The target is an antibiotic biosynthesis monooxygenase family protein from Hyphomicrobiales.

Target sequence: MQCIAAKEQTREVATEVTVINKFAISPEAIDAFLAEFRAHRDLLAAQPGFLDGALYRKVDGPGRFTIVNLARWGSVEALRSARDALVRAYAARGEDPSSAYRRLGVEADLATYQALESY

Starting nanobody, numbered sequentially along the chain: EVQLVESGGGVVQPGGSLRLSCAASGSTLDILAMAWYRQAPGKQRELVALILSNGGIESADSVKGRFTISRVNAKDTVYLQMNSLRPEDTALYYCYMIFRDGDFTEAYWGQGTLVTVSS

The predicted pose of the binder on its target:
């Protein structure tokens, strides 16, 4: 990517990253999980540097994750700042960020990725 | 298992001072936020002050200029210096902390320490 796009590089500080969060959720817990997830998503999506996101439900295949969310950010720094804002929001409300996961028995795979290529 | 232990509560006359402390035990990795909350009889729990690992500090308007939150990085300890105490500061004071544990972010509460401001 960067080598091919060298002529368009303007010496910007940051490269885009994508957060890909995968959740294994029992059928009876999905609606409750999504209600809480959407509240968290809305807080993050309002932060500077959020680009876009997509939420997916599994329709076929042997994989164990039933819900996958993608969120694109303009930089790792923007994502870090947004996560700090979310921690501040939780602290100001006295909430537990992991309460939904424990209460609903959700398993999660949480990671941040950088695109290798598009095709 | 993380446990939060508060100390420093007591009975004091109006205008007096107290210093509350809270220490985490069990796990000390990646504390993201520390806060003090209070609950007076018949009232809802309210945020008194918070301090974020990034250095951000926030206090309730009712205690600004009188209460100061601080932390000791080496000991995972948070303090609340309370000056110019008033009868309306009488409450059970709770320590609250947010930790990062691997990929998850969790919050914990202490059991509380009583502050009574009375003639």
């Amino acid at each position: 990517m960067q080598c091919i796009a060298a002529k368009e590089q303007t010496r910007e500080v940051a490269t885009e990253v994508t957060v890909i969060n995968k959740f294994a959720i029992s059928p009876e817990a999905i609606d409750a999980f999504l209600a809480e997830f959407r509240a968290h998503r809305d807080l993050l999506a309002a932060q500077p540097g959020f680009l876009d996101g997509a939420l997916y439900r599994k329709v076929d295949g042997p994989g164990r994750f039933t819900i996958v969310n993608l969120a694109r950010w303009g930089s790792v720094e923007a994502l870090r700042s947004a996560r700090d804002a979310l921690v501040r929001a939780y602290a100001a409300r006295g909430e537990d960020p992991s309460s939904a996961y424990r209460r609903l028995g959700v398993e999660a795979d949480l990671a941040t990725y950088q695109a290798l290529e598009s095709y | 298992e993380v446990q939060l232990v508060e100390s420093g509560g007591g009975v004091v006359q109006p205008g007096g001072s107290l210093r509350l402390s809270c220490a985490a035990s069990g796990s000390t990795l990646d504390i993201l936020a520390m806060a003090w909350y209070r609950q007076a009889p018949g009232k809802q729990r309210e945020l008194v002050a918070l301090i974020l690992s990034n250095g951000g500090i926030e206090s309730a308007d009712s205690v600004k200029g009188r209460f100061t939150i601080s932390r000791v990085n080496a000991k995972d300890t948070v303090y609340l210096q309370m000056n110019s105490l008033r009868p309306e500061d009488t409450a059970l004071y709770y320590c609250y902390m947010i930790f990062r544990d691997g990929d998850f972010t969790e919050a914990y509460w202490g059991q509380g320490t009583l502050v009574t401001v009375s003639s």

All structures and effects on binding here come from computation, not experiment.

Round 1 changes the binder's alanine 107 to methionine, in CDR3. Against the starting design, the variant loses on predicted affinity. Methionine reaches target Pro97 but gives up alanine's backbone hydrogen bond to target Asp96, and binder Thr105 loses its main-chain pairing with target Ser98. The longer side chain may displace the loop. The starting design remains the incumbent.

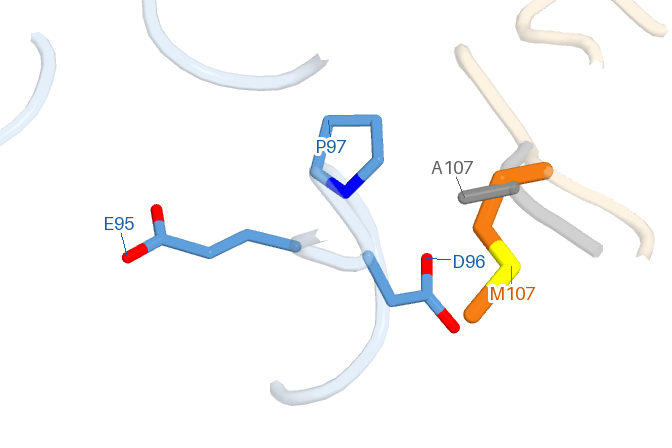
Alanine 107 to methionine beside target Glu95, Asp96 and Pro97, with the old side chain gray, the new one orange and the target blue. Throughout, dashed lines are the polar contacts of just the one model drawn; the text goes by what most predictions agree on, which may be fewer bonds.

Round 2 changes leucine 32 to isoleucine, in CDR1. With this replacement, modelled binding appears diminished. Both side chains rest against target Val87, but binder Tyr96 and Ile98 lose their hold on target Tyr90, suggesting that branching nearer the backbone shifts the fit.

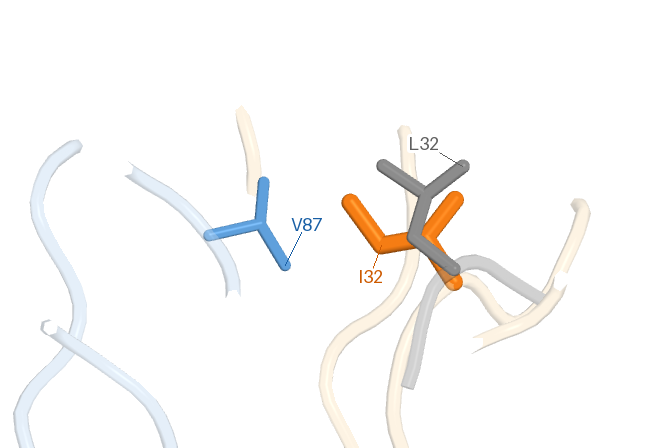
Leucine 32 to isoleucine beside target Val87.

Round 3 changes glycine 56 to arginine in CDR2 and glutamate 106 to tyrosine in CDR3. According to the prediction, the variant binds better than the incumbent. Tyr106 trades a salt bridge with target Arg102 for packing against that residue and target Ser98. Arg56 only brings a like charge near target Arg88, so the aromatic ring is the likelier benefit, though neither replacement is tested alone. Both carry forward.

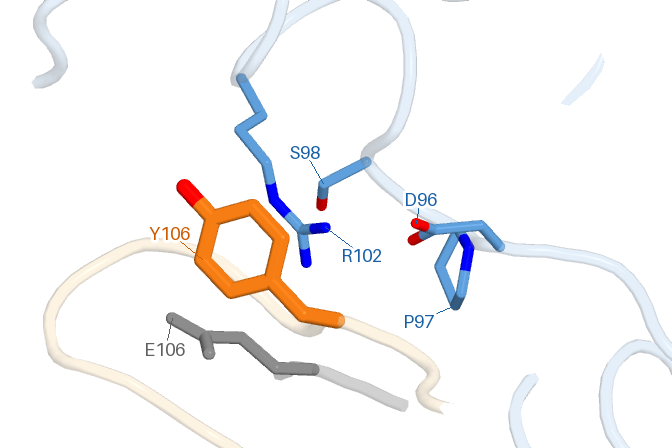
Glutamate 106 to tyrosine beside target Ser98 and Arg102.

Round 4 changes alanine 33 to valine in CDR1, with aspartate 103 to leucine, phenylalanine 104 to serine and tyrosine 106 to glutamate in CDR3. Predicted binding drops sharply. Val33 gains target Ala91 and Leu103 meets target Leu110 and Ala111, but serine cannot cover the phenylalanine's largely hydrophobic site around target Phe23, Tyr101, Val106 and Ala108. Binder Glu106 only grazes the target. The loss of both rings plausibly outweighs the gains.

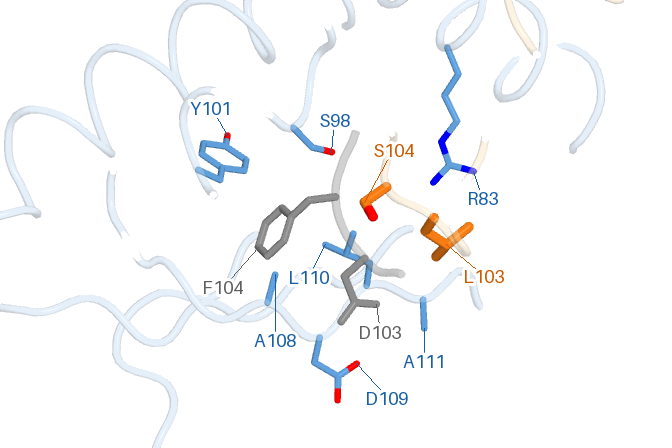
Phenylalanine 104 to serine and aspartate 103 to leucine near target Tyr101, Ala108 and Leu110.

Round 5 changes leucine 50 to tryptophan in CDR2 and phenylalanine 104 to leucine. Against the incumbent, the variant loses heavily on computed affinity. No reliable bound structure emerges. Tryptophan may crowd target Ala91 and Ala92, where Leu50 sits, while leucine may underfill the phenylalanine's site.

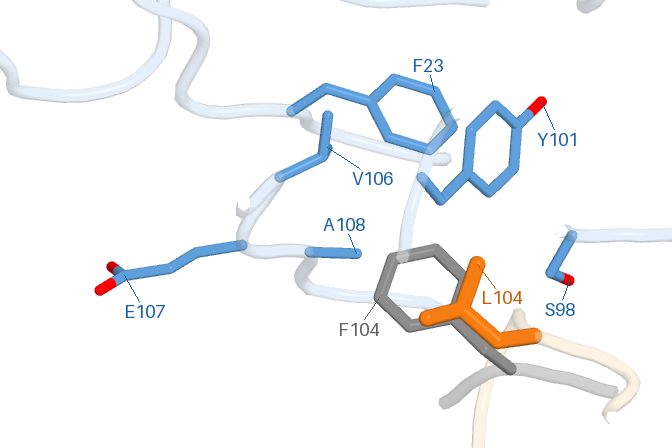
Phenylalanine 104 to leucine, overlaid on the earlier pose, near target Phe23, Tyr101 and Ala108.

Round 6 changes leucine 52 to phenylalanine, in CDR2. In its presence, predicted binding appears greatly diminished. The ring keeps target Arg88 and adds target Val87, but binder Leu50 leaves target Ala92 and binder Phe104 leaves target Val106. In this background, the local gain seems to cost fit elsewhere.

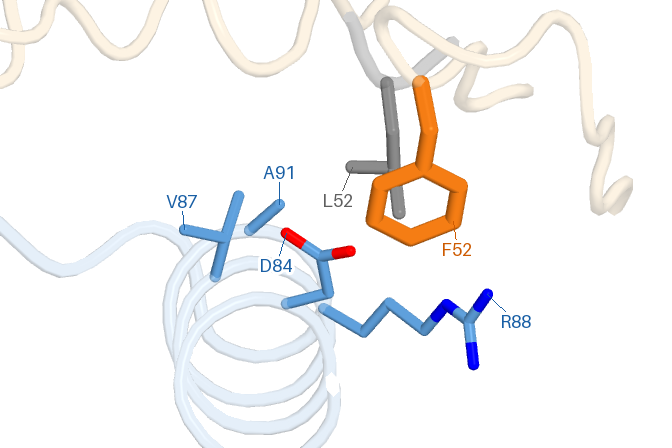
Leucine 52 to phenylalanine beside target Asp84, Val87 and Arg88.

Round 7 changes arginine 56 to leucine and, in CDR3, tyrosine 96 to phenylalanine, isoleucine 98 to asparagine and threonine 105 to lysine. The prediction has this variant binding far worse than the incumbent. Its placement is uncertain. It removes the hydroxyl suited to bonding the backbone of target Tyr90 and Glu95, puts a polar group by target Ala91, and enlarges the residue against target Pro97. Any of these could contribute.

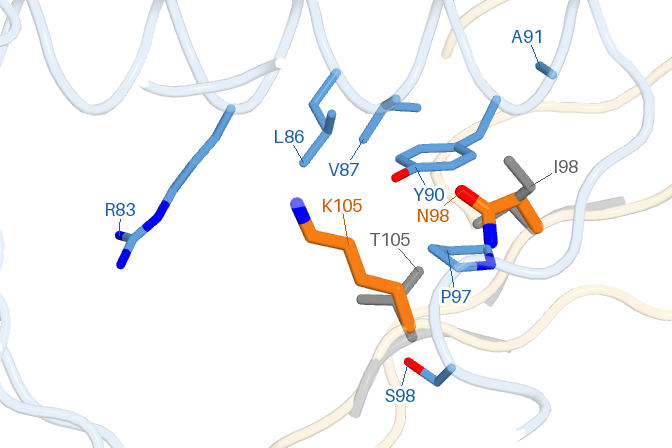
Threonine 105 to lysine and isoleucine 98 to asparagine near target Tyr90, Ala91, Pro97 and Ser98.

Round 8 changes alanine 107 to aspartate. Expected binding drops steeply. The complex cannot be modelled with confidence, but alanine lies directly against target Asp96, so repulsion between carboxylates is a reasonable explanation.

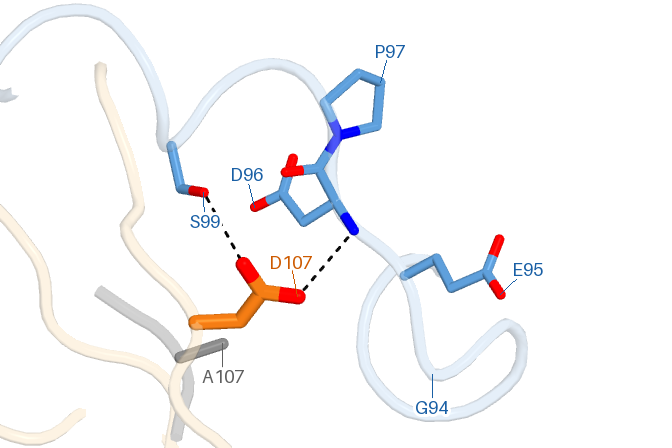
Alanine 107 to aspartate beside target Glu95, Asp96 and Pro97.

Round 9 changes leucine 32 to phenylalanine, leucine 52 to methionine, tyrosine 96 to arginine and threonine 105 to alanine. The variant loses to the incumbent by a wide margin on predicted affinity. The original residues touch target Val87, Arg88, Ala91 and Pro97, respectively. With so much altered and no dependable structure, the cause stays unresolved.

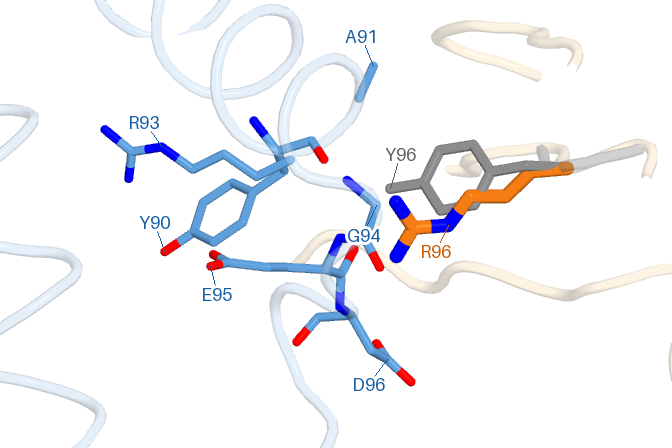
Tyrosine 96 to arginine, overlaid on the earlier pose, near target Tyr90, Ala91 and Glu95.

Round 10 changes tyrosine 96 to isoleucine. Modelled binding appears much diminished. Tyrosine lies against target Ala91 and Gly94 and hydrogen bonds to the nearby target backbone. Isoleucine has no hydroxyl, and its branched bulk may fit poorly here, though there is no trustworthy pose to check.

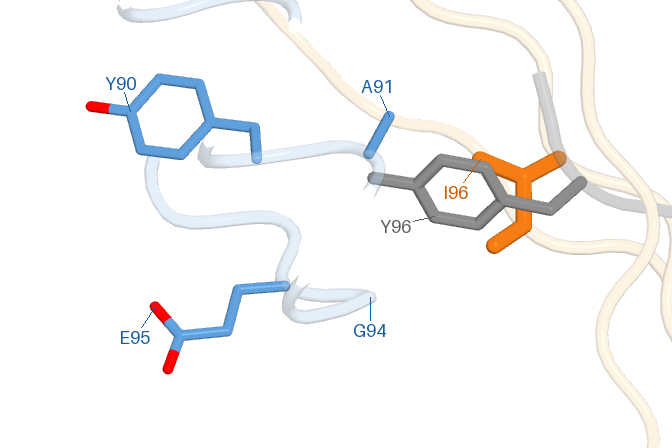
Tyrosine 96 to isoleucine beside target Tyr90, Ala91, Gly94 and Glu95.

Round 11 changes alanine 33 to leucine, leucine 52 to arginine, serine 53 to lysine and phenylalanine 104 to lysine, across all three CDRs. By the prediction, the variant binds far worse than the incumbent. It finds no convincing position on the target. Lysine probably suits the phenylalanine's hydrophobic site poorly, and Arg52 may repel target Arg88, but the effects cannot be separated.

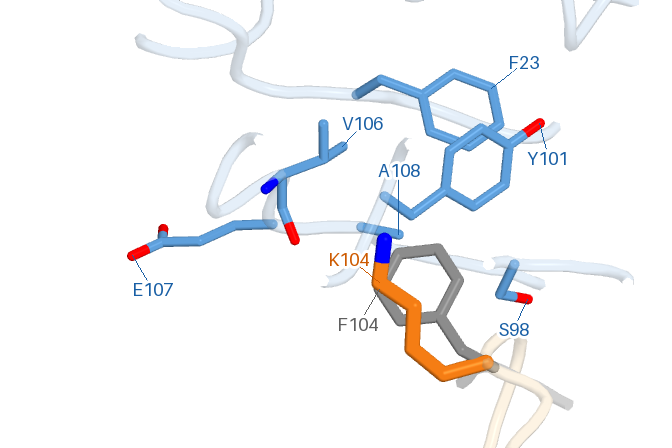
Phenylalanine 104 to lysine, overlaid on the earlier pose, near target Phe23, Tyr101 and Val106.

Round 12 changes asparagine 54 to proline in CDR2 and aspartate 103 to threonine. Predicted binding stays about level. Proline gives up a marginal touch on target Asp84, and threonine loosens the packing against target Ala108 and Leu110, suggesting these contacts contribute little here. The incumbent stays.

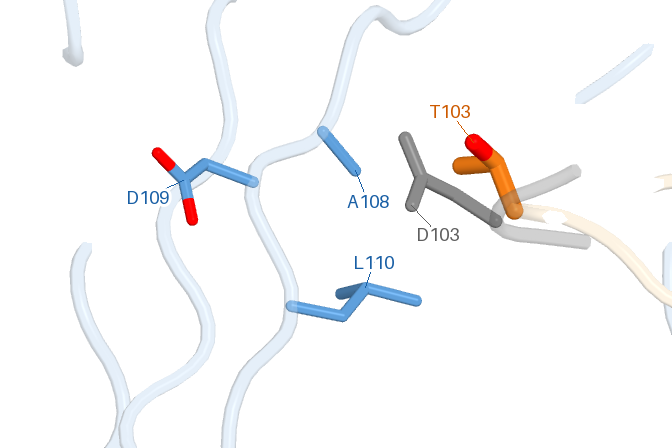
Aspartate 103 to threonine beside target Ala108, Asp109 and Leu110.

Round 13 changes leucine 32 to methionine and, in CDR2, glutamate 58 to aspartate. Against the incumbent, the pair loses on computed affinity. Met32 still meets target Val87, Asp58 keeps the salt bridge to target Arg88, and binder Asn54 gains a hydrogen bond to target Asp84. The contacts do not explain the loss.

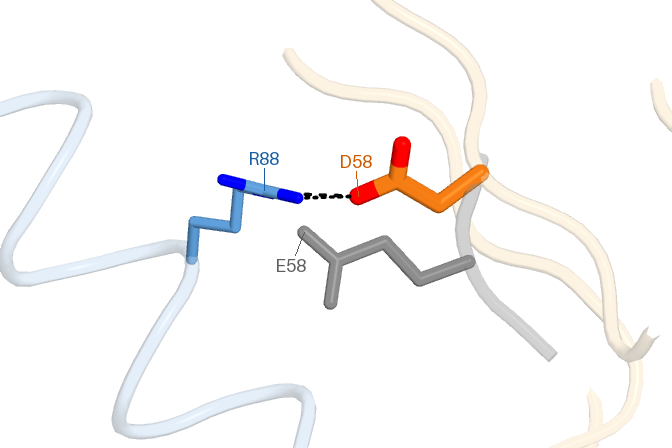
Glutamate 58 to aspartate beside target Arg88.

Round 14 changes isoleucine 98 to valine and aspartate 103 to valine. With both present, predicted binding appears strongly diminished. Val103 preserves the packing on target Ala108 and Leu110, whereas the shorter Val98 no longer reaches target Tyr90 and Ala91. A gap against that helix is the likelier cause.

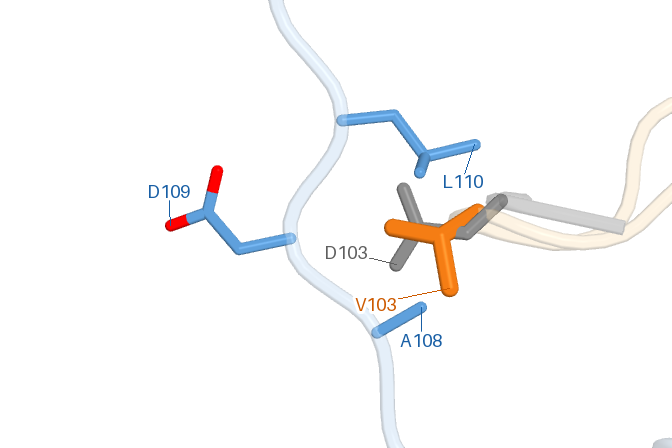
Aspartate 103 to valine beside target Ala108, Asp109 and Leu110.

Round 15 changes alanine 33 to isoleucine and threonine 105 to phenylalanine. The variant is predicted to bind far worse than the incumbent. Its bound arrangement is unclear. Threonine sits against target Pro97 with its backbone bonded to target Ser98, a close approach that a ring may prevent, although Ile33 could also be responsible.

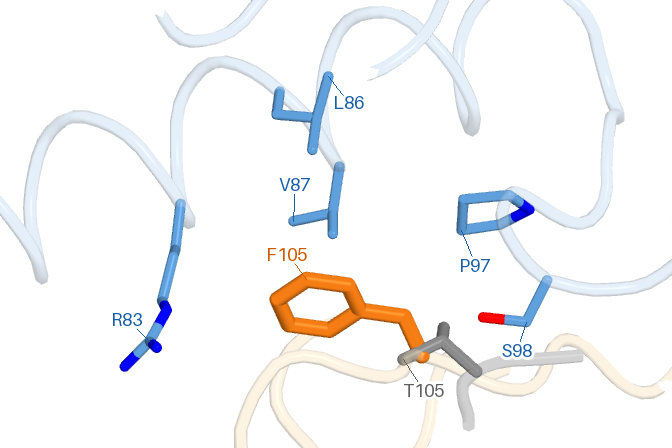
Threonine 105 to phenylalanine near target Val87, Pro97 and Ser98.

Round 16 changes alanine 33 to leucine alone. Computed binding rises. Alanine scarcely reaches target Val87 and Ala91, while leucine packs against both, apparently filling a hydrophobic gap along the helix. Binder Asp103 gains a hydrogen bond to the backbone of target Leu110, though binder Tyr37 and Leu50 shed some contacts. Leu33 carries forward, and the loss in round 11 now looks attributable to its companions.

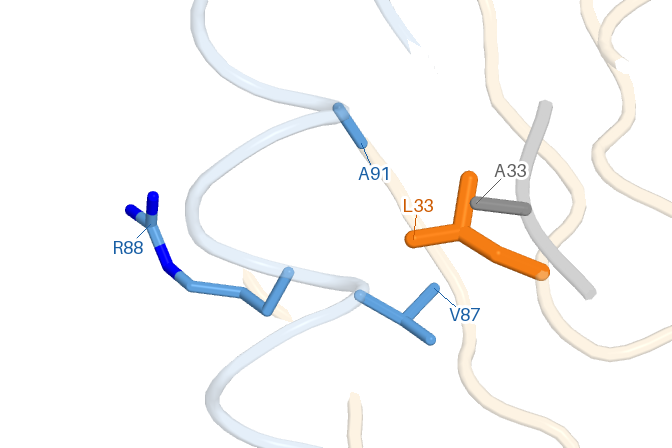
Alanine 33 to leucine beside target Val87, Arg88 and Ala91.

Round 17 changes leucine 52 to phenylalanine, serine 53 to lysine, tyrosine 96 to glycine and alanine 107 to glycine. Against the incumbent, the variant wins on predicted affinity. Phe52 packs against target Asp84 and Arg88, which leucine by now only brushes. Lys53 and Gly96 make no lasting contact, and Gly107 keeps the backbone bond to target Asp96. In the binder's framework, Arg45 bonds to the backbone of target Arg93, Leu47 meets target Ala92 and Trp109 meets target Glu95.

The glycines may let the framework settle closer. Phe52 alone and Ile96 alone are costly in earlier rounds, so context and size seem to matter, and no single replacement can take the credit. All four carry forward.

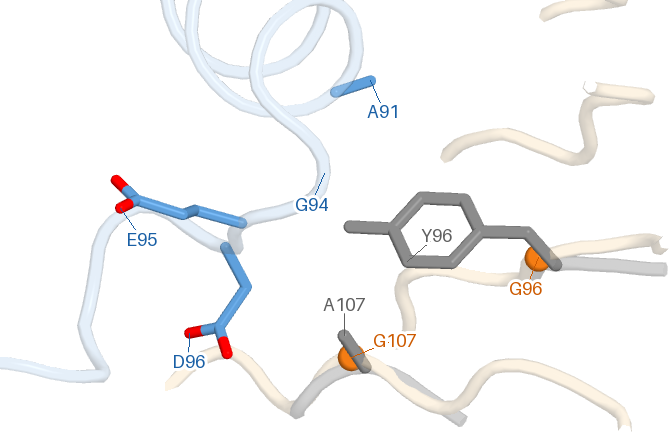
Tyrosine 96 to glycine and alanine 107 to glycine near target Ala91, Gly94, Glu95 and Asp96.

Round 18 changes isoleucine 98 to leucine. Modelled binding appears greatly diminished. Leucine retains target Val87 and Ala91 but loses target Asp96, while binder Phe52 leaves target Asp84 and binder Asp103 loses its bond to target Leu110. Since the two side chains are isomers, shape probably matters here beyond hydrophobicity.

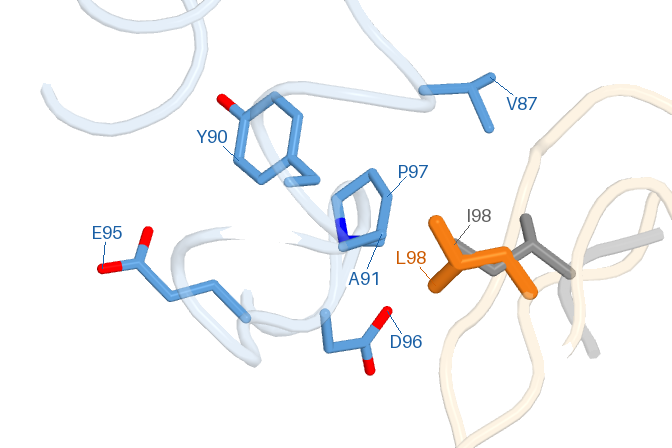
Isoleucine 98 to leucine beside target Val87, Ala91 and Asp96.

Round 19 changes phenylalanine 52 to arginine, phenylalanine 104 to tyrosine, tyrosine 106 to arginine and glycine 107 to leucine. According to the prediction, the variant binds far worse than the incumbent. No credible complex results. The arginines would face target Arg88 and Arg102, inviting repulsion, and leucine may crowd target Asp96. The effect of Tyr104 cannot be isolated.

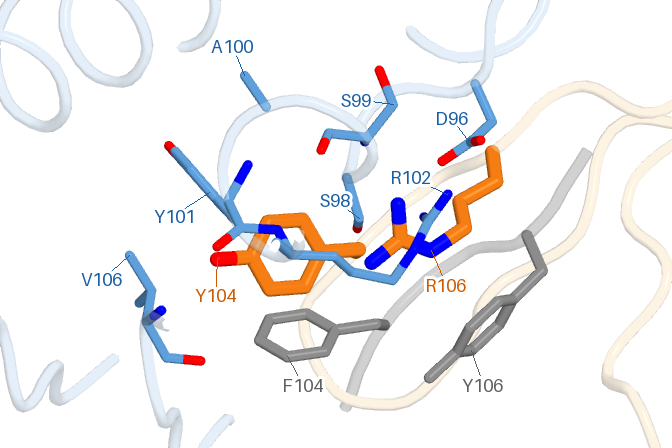
Phenylalanine 104 to tyrosine and tyrosine 106 to arginine, overlaid on the earlier pose, near target Ser98, Tyr101 and Arg102.

The best design is that of round 17, carrying Leu33, Phe52, Lys53, Arg56, Gly96, Tyr106 and Gly107. It is predicted to bind far better than the start, with a confidently modelled interface.

Final sequence: EVQLVESGGGVVQPGGSLRLSCAASGSTLDILLMAWYRQAPGKQRELVALIFKNGRIESADSVKGRFTISRVNAKDTVYLQMNSLRPEDTALYYCGMIFRDGDFTYGYWGQGTLVTVSS

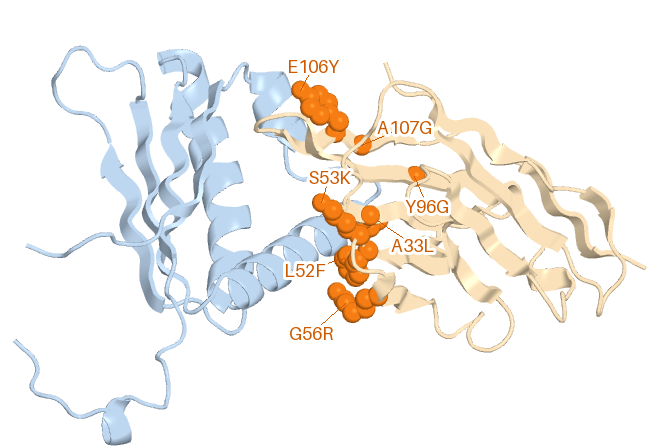
The final complex, with the target pale blue, the binder pale orange and side chains that differ from the start as orange spheres.

The predictions favor closely fitted aliphatic side chains against target Val87 and Ala91: leucine at binder positions 32 and 33, and isoleucine at 98. Nearby, target Arg88 takes a salt bridge from binder Glu58 and packing from binder Leu50 and Phe52, though that ring is favored only alongside its companion replacements. Around target Tyr101, Arg102 and Ala108, the preference is for the binder's aromatic Phe104 and Tyr106. Target residues 93 to 98 suit a close approach with backbone hydrogen bonds, supported by the framework, threonine at binder position 105 and alanine or glycine at 107. Binder position 96 accommodates tyrosine or, in the final combination, glycine.

The predictions argue against bulk or negative charge at binder position 107, isoleucine at 96, and even conservative swaps at 32 and 98. Less certainly, because the evidence comes from combined replacements, they disfavor giving up binder Phe104 or Thr105 and placing arginine at binder positions 52 or 106.